Changing a minibinder against a DUF1893 domain-containing protein

The target is a DUF1893 domain-containing protein from Candidatus Faecousia sp.

Target sequence: MNPRKNDFERAVSLLHRDGYTCVLCDRDRVLTSREHGLTPLIRLLDTNESLQDMAAADHLIGRAAALLLLAAGVKAVYGEVMSEEAHRLLSDAGLCVEYGTLVPEILNRAGTAPCPMEQAAAAVTDPAEVLPVLRKAMQELQKQ

Starting binder sequence: SEEEEERERELREMIEILAWAIVQLESAMKRNPGKATQELRRFRDRLNDAIRELEEVERRRRQ

Here is the predicted structure of the unmutated complex.
Amino acid sequence: MNPRKNDFERAVSLLHRDGYTCVLCDRDRVLTSREHGLTPLIRLLDTNESLQDMAAADHLIGRAAALLLLAAGVKAVYGEVMSEEAHRLLSDAGLCVEYGTLVPEILNRAGTAPCPMEQAAAAVTDPAEVLPVLRKAMQELQKQ
Amino acid sequence: SEEEEERERELREMIEILAWAIVQLESAMKRNPGKATQELRRFRDRLNDAIRELEEVERRRRQ
Repeated sequence: MNPRKNDFERAVSLLHRDGYTCVLCDRDRVLTSREHGLTPLIRLLDTNESLQDMAAADHLIGRAAALLLLAAGVKAVYGEVMSEEAHRLLSDAGLCVEYGTLVPEILNRAGTAPCPMEQAAAAVTDPAEVLPVLRKAMQELQKQ
Repeated sequence: SEEEEERERELREMIEILAWAIVQLESAMKRNPGKATQELRRFRDRLNDAIRELEEVERRRRQ
């Protein structure tokens, strides 16, 4: 069994059974969160914890999350719900990508527009530049 | 108890993420009615189960 595949299966299992919203695994570590949206990824990247070569599982993965995961060097991704653009970005970069359901885009909670973090990431094409943009957007949403 | 307070918080967060996921699936089904129907049922079942458990936890905590 491939070691990266084993980490991937562990992350997916924890996501499904233990009520976590986000799980990252490698051979040595299991990082979990019940925080919503991009909060756990942004926090981990802000603390300079290396996510290189980890497998990630999350409930909703849109383009913003995909850019963060690419910037972090994650190599395998599972999303319960994944947007078509996120799938394309991750697959084109050579990651192992699986999903429960593929959707055209990630919408806000009312279903009326793209979610705010997707809107914030719209102009960013280089994963290396996405973290400051998303951190600022998240901070502004928390002020409301 | 602390364990019940934590479980209540977990359930509320799970309910919110499931509801948000359902919004995505409903939108996709509206644009393509045959798509996502099975997944939408699965997510709604998970949401209903989480709500039922939350109500039970809340009842125990308030007794």

Every structure and every effect on binding described here comes from computation, not from experiment.

1. Is F43E, in the binder's second helix, likely to strengthen binding? Result: No, it probably weakens it relative to the starting design, which is the running best. The binder's F43 only grazes target E80 and V81. Glutamate gains a hydrogen bond to target H59, and binder E39 now meets target G100, but the change also puts a negative charge near target E80. That repulsion, together with the loss of the ring, may outweigh the new contacts.

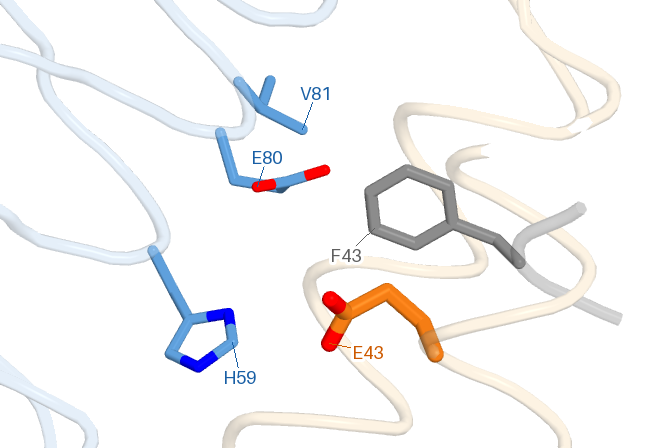
F43E beside target H59, E80 and V81, with the old side chain in gray, the new one in orange and target residues in blue. Each close-up shows one of several predicted models, with close polar atoms joined by dashes; a bond that most other predictions lack is treated as absent in the text.

2. Does Q24F, in the binder's first helix, improve predicted binding? Result: No, the mutant is predicted to bind far worse. The glutamine lies against target V81, V103, I106 and L107 and hydrogen bonds to the L107 backbone. Phenylalanine cannot make that bond and may be too bulky for the space. The mutant cannot be placed reliably on the target, so this explanation rests on the old contacts alone.

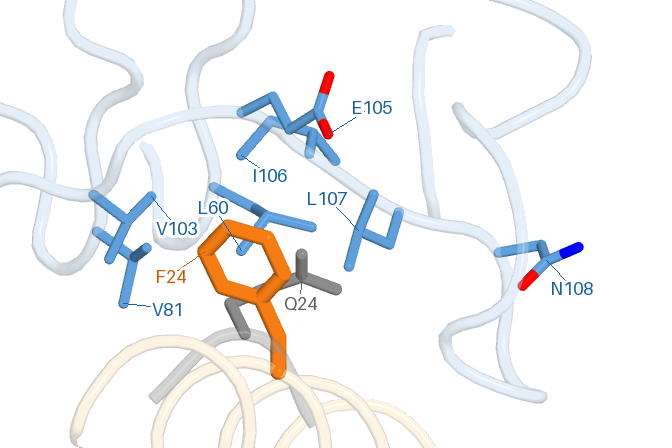
Q24F, shown with target residues including V81, V103, I106 and L107.

3. Is the target expected to be bound less tightly after E16N, in the first helix? Result: No, about equally tightly in the prediction. Binder E16 rests on target H36 and forms a salt bridge with target R109. The shorter, neutral asparagine hardly reaches either, and binder E13 also loses its contact with H36. The salt bridge apparently adds little here, perhaps because water competes for both charges.

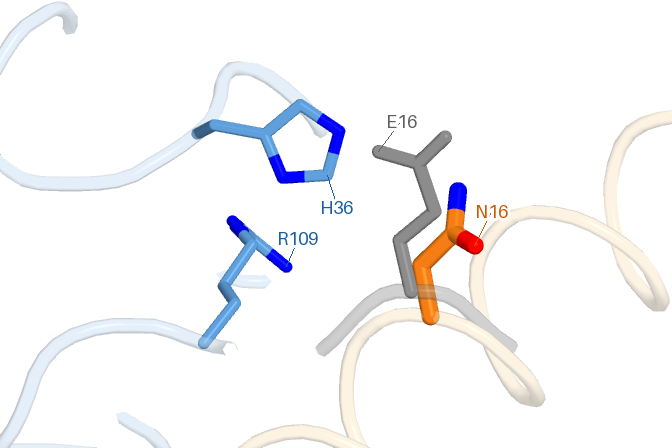
E16N next to target H36 and R109.

4. Is K35R, in the loop between the binder's helices, worth pursuing for predicted binding? Result: Not for binding, which is computed to be about unchanged. The lysine brushes target E84 and L102, while arginine keeps no lasting contact. Elsewhere, binder E16 and I17 gain interactions with target H36 as binder E13 loses its own, and binder A21 meets target L60. These shifts bring no clear benefit, and the starting design remains the running best.

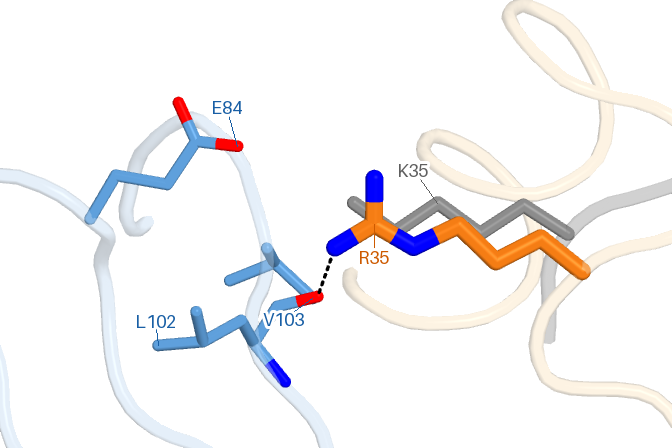
K35R with target E84, L102 and V103.

5. Is F43T, in the second helix, likely to strengthen binding? Result: No, it probably weakens it. The ring's light touch on target E80 and V81 gives way to a marginal contact between threonine and target T101, and the binder shifts. It gains contacts with target T101, V103 and P104, but binder E10 loses its salt bridge to target R34, and binder W20 and Q24 leave target C115 and V81, respectively. The large ring may help seat the binder despite making little direct contact.

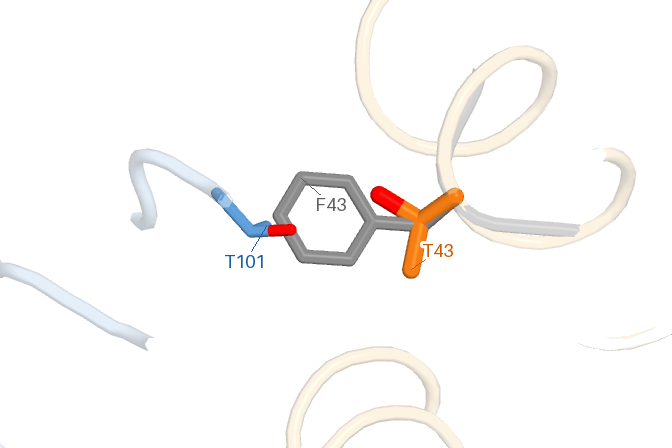
F43T near target T101, with the old binder laid onto the new pose.

6. Does A28W, in the first helix, make the modelled binder bind better? Result: No, it is predicted to bind worse. The alanine sits against target V103, and tryptophan extends that contact to target T101 and P104. Binder I17 and F43 also gain contacts, but binder E39 ends up near the like charge of target E80. Accommodating the large ring may disturb the fit more than the added surface helps it.

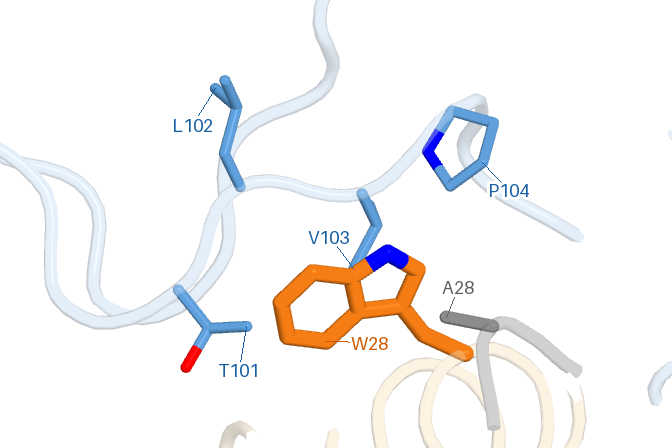
A28W alongside target T101, L102, V103 and P104.

7. Is the target expected to be bound less tightly after F43V, in the second helix? Result: Yes, far less tightly by prediction. Valine replaces the ring near target E80 and V81, and no dependable bound arrangement emerges. Glutamate, threonine and valine all fall short, which suggests that the phenylalanine has a supporting role. The contacts do not explain why valine fares worse than the similarly sized threonine.

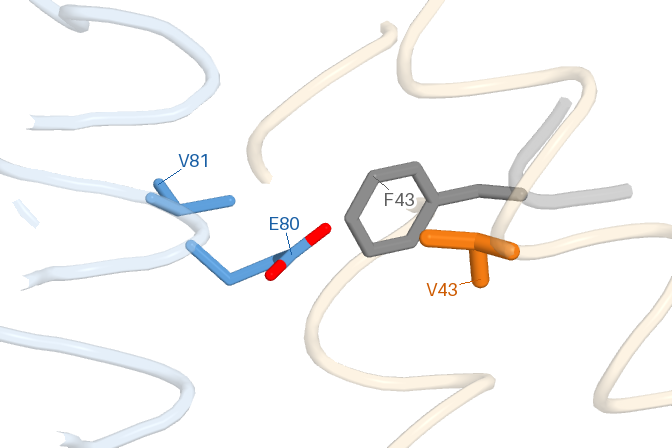
F43V with target E80 and V81.

8. Is L25V, in the first helix, worth pursuing for predicted binding? Result: No, it is expected to bind worse. Both leucine and valine lie against T101 on a target strand, so the contacts leave the loss unexplained. Valine is shorter and generally less comfortable in a helix, and either property could matter at this position.

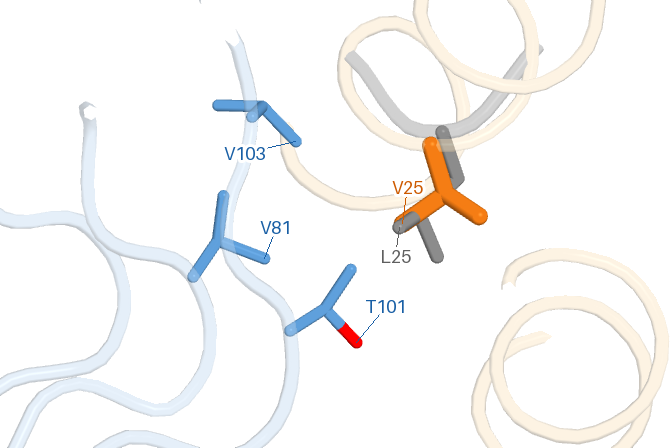
L25V facing target V81, T101 and V103.

9. Is R31W, late in the first helix, likely to strengthen binding? Result: No, it probably weakens it. Binder R31 leans on P104 in a target loop, whereas tryptophan finds no stable partner on the target. A long, flexible side chain seems able to reach this proline where a rigid ring does not. The starting design is still the running best.

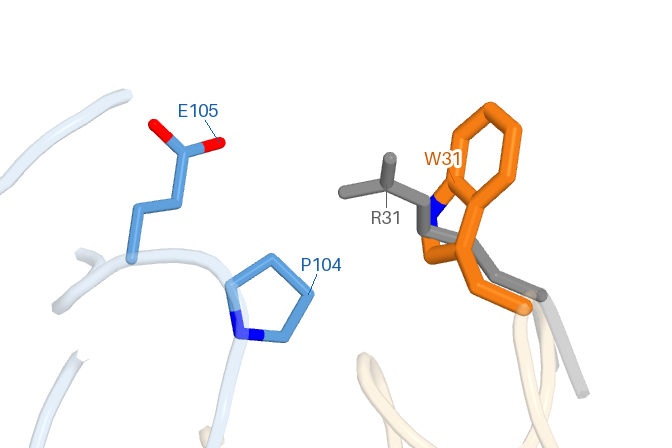
R31W near target P104 and E105.

10. Does I17V, in the first helix, improve predicted binding? Result: Yes, predicted binding goes up. Isoleucine contacts target H59, while valine, one carbon smaller, nestles among target T21, H36 and H59. Binder E13 loses its contact with H36, but the smaller side chain at position 17 appears to fit this patch better. I17V is carried forward in the new running best.

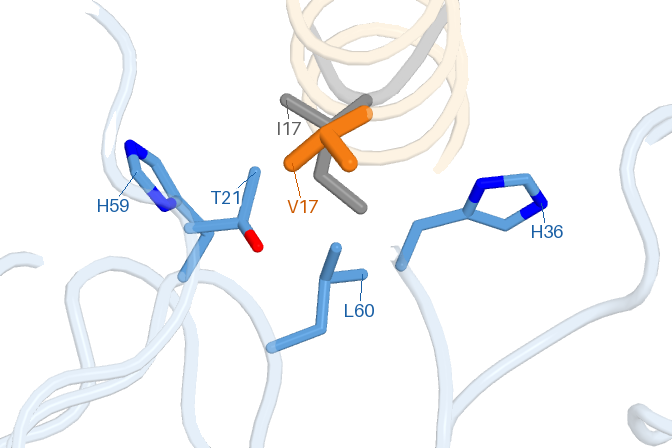
I17V among target T21, H36, H59 and L60.

11. Is the target expected to be bound less tightly after W20H, in the first helix? Result: No, it is predicted to be bound far more tightly. Tryptophan contacts target L60, I106, R109 and C115 and hydrogen bonds to the backbone of target L107. Histidine keeps that bond and the L60 and R109 contacts with a smaller ring. Binder E13 now settles against target E35 and H36 and hydrogen bonds to the H36 backbone, although binder M14 leaves target H59 and binder Q24 leaves target L60. Less bulk plausibly lets the helix sit better against the target's H36 loop. W20H joins I17V in the running best.

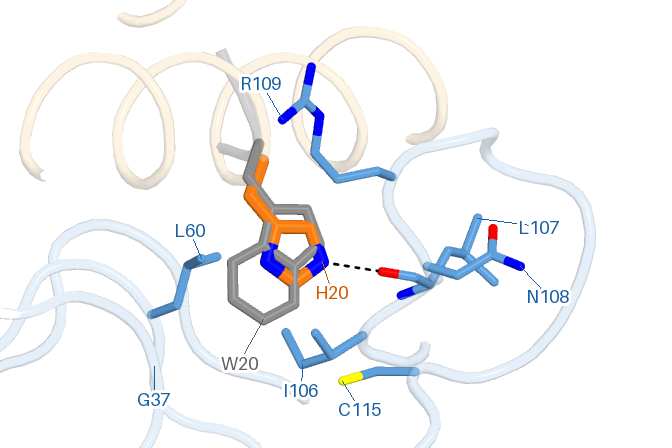
W20H with target residues including L60, I106, L107, R109 and C115.

12. Is Q24N, in the first helix, worth pursuing for predicted binding? Result: Not for binding, which is computed to be about level with the running best. The shorter asparagine gives up target V81 and V103 but keeps target I106 and L107, including the hydrogen bond to the L107 backbone. Binder A28 picks up contact with V103. Taken with Q24F, this suggests that a modestly sized amide matters more than its exact reach. The binder keeps Q24.

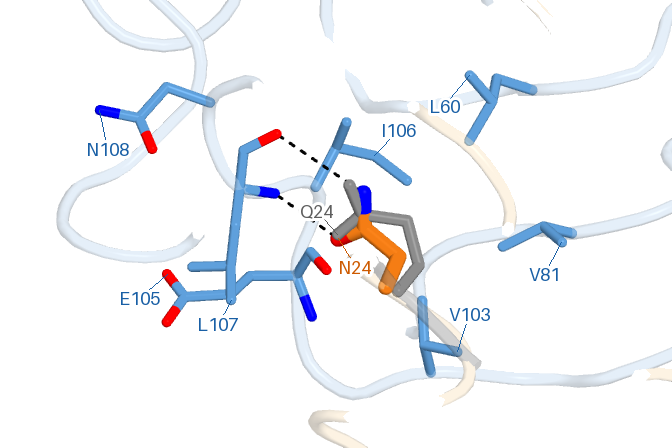
Q24N amid target residues including V81, V103, I106 and L107.

13. Is A28F, in the first helix, likely to strengthen binding? Result: No, it probably weakens it. In the running best, the alanine only skims target V103. Phenylalanine covers target T101, V103 and P104, but binder K35 loses the hydrogen bond it now makes to the backbone of target L102. As with A28W, a large ring adds local contact yet may push neighbouring parts of the binder out of place.

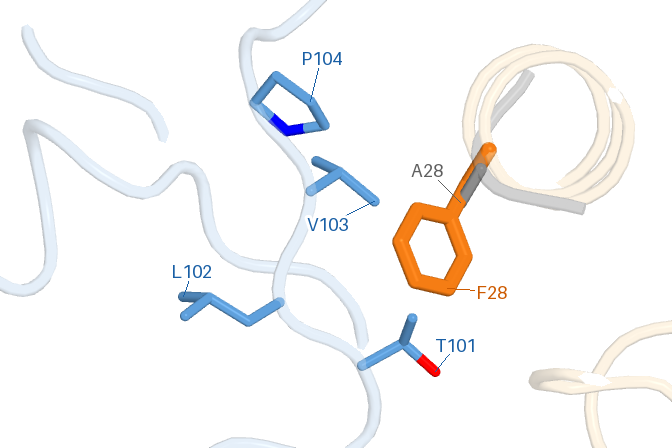
A28F alongside target T101, L102, V103 and P104.

14. Does S27Q, in the first helix, make the modelled binder bind better? Result: No, predicted binding stays about the same. Serine scarcely reaches target L107, and the longer glutamine rests against it. The added contact may only repay the cost of holding a flexible polar side chain still. The change is not kept.

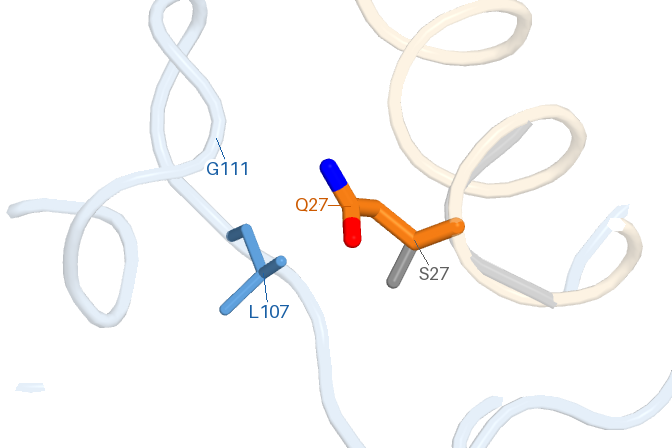
S27Q with target L107 and G111.

15. Is the target expected to be bound less tightly after L25E, in the first helix? Result: Yes, less tightly in the prediction. The leucine now lies against target V81 and T101. Glutamate keeps the T101 contact and adds a hydrogen bond to it, but loses V81. Also gone are the contacts of binder A21 with target L60 and binder F43 with target H59, and the bond from binder K35 to target L102. Together with L25V, this points to a site that prefers both the length and the nonpolar surface of leucine.

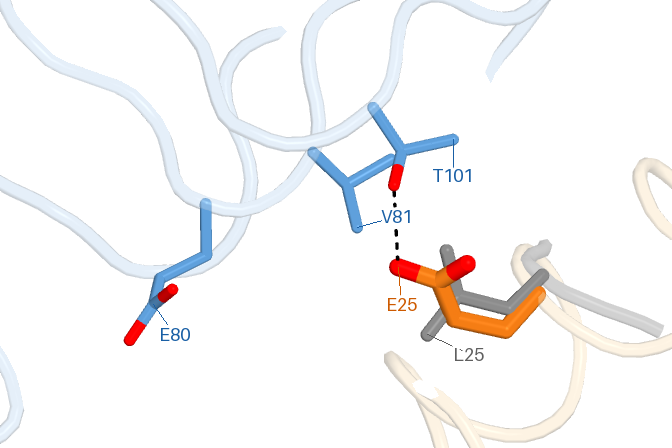
L25E facing target E80, V81 and T101.

16. Is V17F, in the first helix, worth pursuing for predicted binding? Result: No, it is expected to bind far worse. Phenylalanine keeps target H36 and H59 but trades target T21 for L60. Binder E10 loses its contact and salt bridge with target R34, and binder E13 leaves target E35. Binder R42 gains a salt bridge to target E80, but the like-charged binder E39 also comes against that residue. The ring seems to lever the early part of the helix away, consistent with valine outperforming the larger isoleucine.

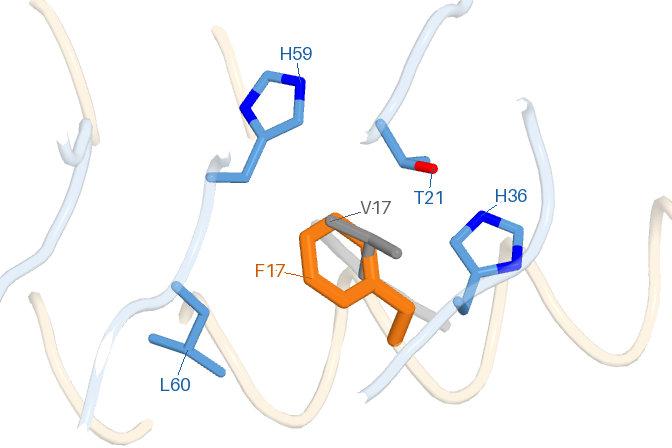
V17F among target T21, H36, H59 and L60.

17. Is K35V, in the binder's loop, likely to strengthen binding? Result: No, it is probably neutral. The lysine hydrogen bonds to the backbone of target L102, while valine makes no persistent contact with the target. Since K35R is also about neutral, this position seems to contribute little, even with that bond present. The running best keeps K35.

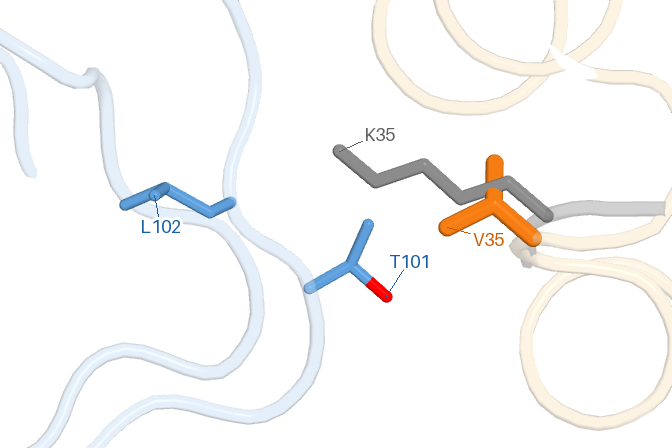
K35V near target T101 and L102.

The best design overall is mutant 11, which carries I17V and W20H. It is predicted to bind far better than the starting design, and its interface is modelled with confidence.

Final binder sequence: SEEEEERERELREMIEVLAHAIVQLESAMKRNPGKATQELRRFRDRLNDAIRELEEVERRRRQ

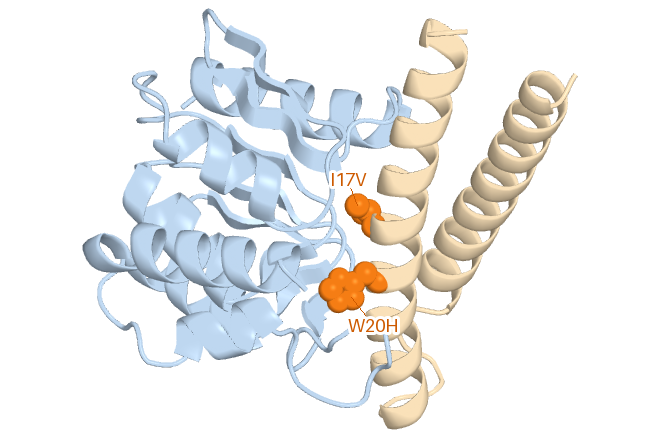
The whole final complex, with the target in pale blue, the binder in pale orange and the side chains changed by I17V and W20H as orange spheres.

The predictions favor a binder whose first helix carries most of the interface with side chains of moderate size. Binder position 17 does best with a small nonpolar residue, valine, against target T21, H36 and H59. At binder position 20, a compact histidine lies against target L60 and R109 and hydrogen bonds to the backbone of target L107, which an amide at binder position 24, glutamine or asparagine, also engages. Leucine is preferred at binder position 25 against target V81 and T101, alanine at 28, and arginine at 31 against target P104. In the binder's second helix, phenylalanine is favored at 43, near target H59 and E80. Binder E10 and E13 engage the target loop from R34 to H36 in the best design, though neither is tested directly, while binder positions 16, 27 and 35 tolerate the changes tried.

The predictions disfavor large aromatic rings at binder positions 17, 20, 24, 28 and 31, glutamate at 25 or 43, and smaller side chains at those same two positions. Extra contact at one residue is a poor guide on this target, where predicted binding appears to depend more on how well the whole helix is seated.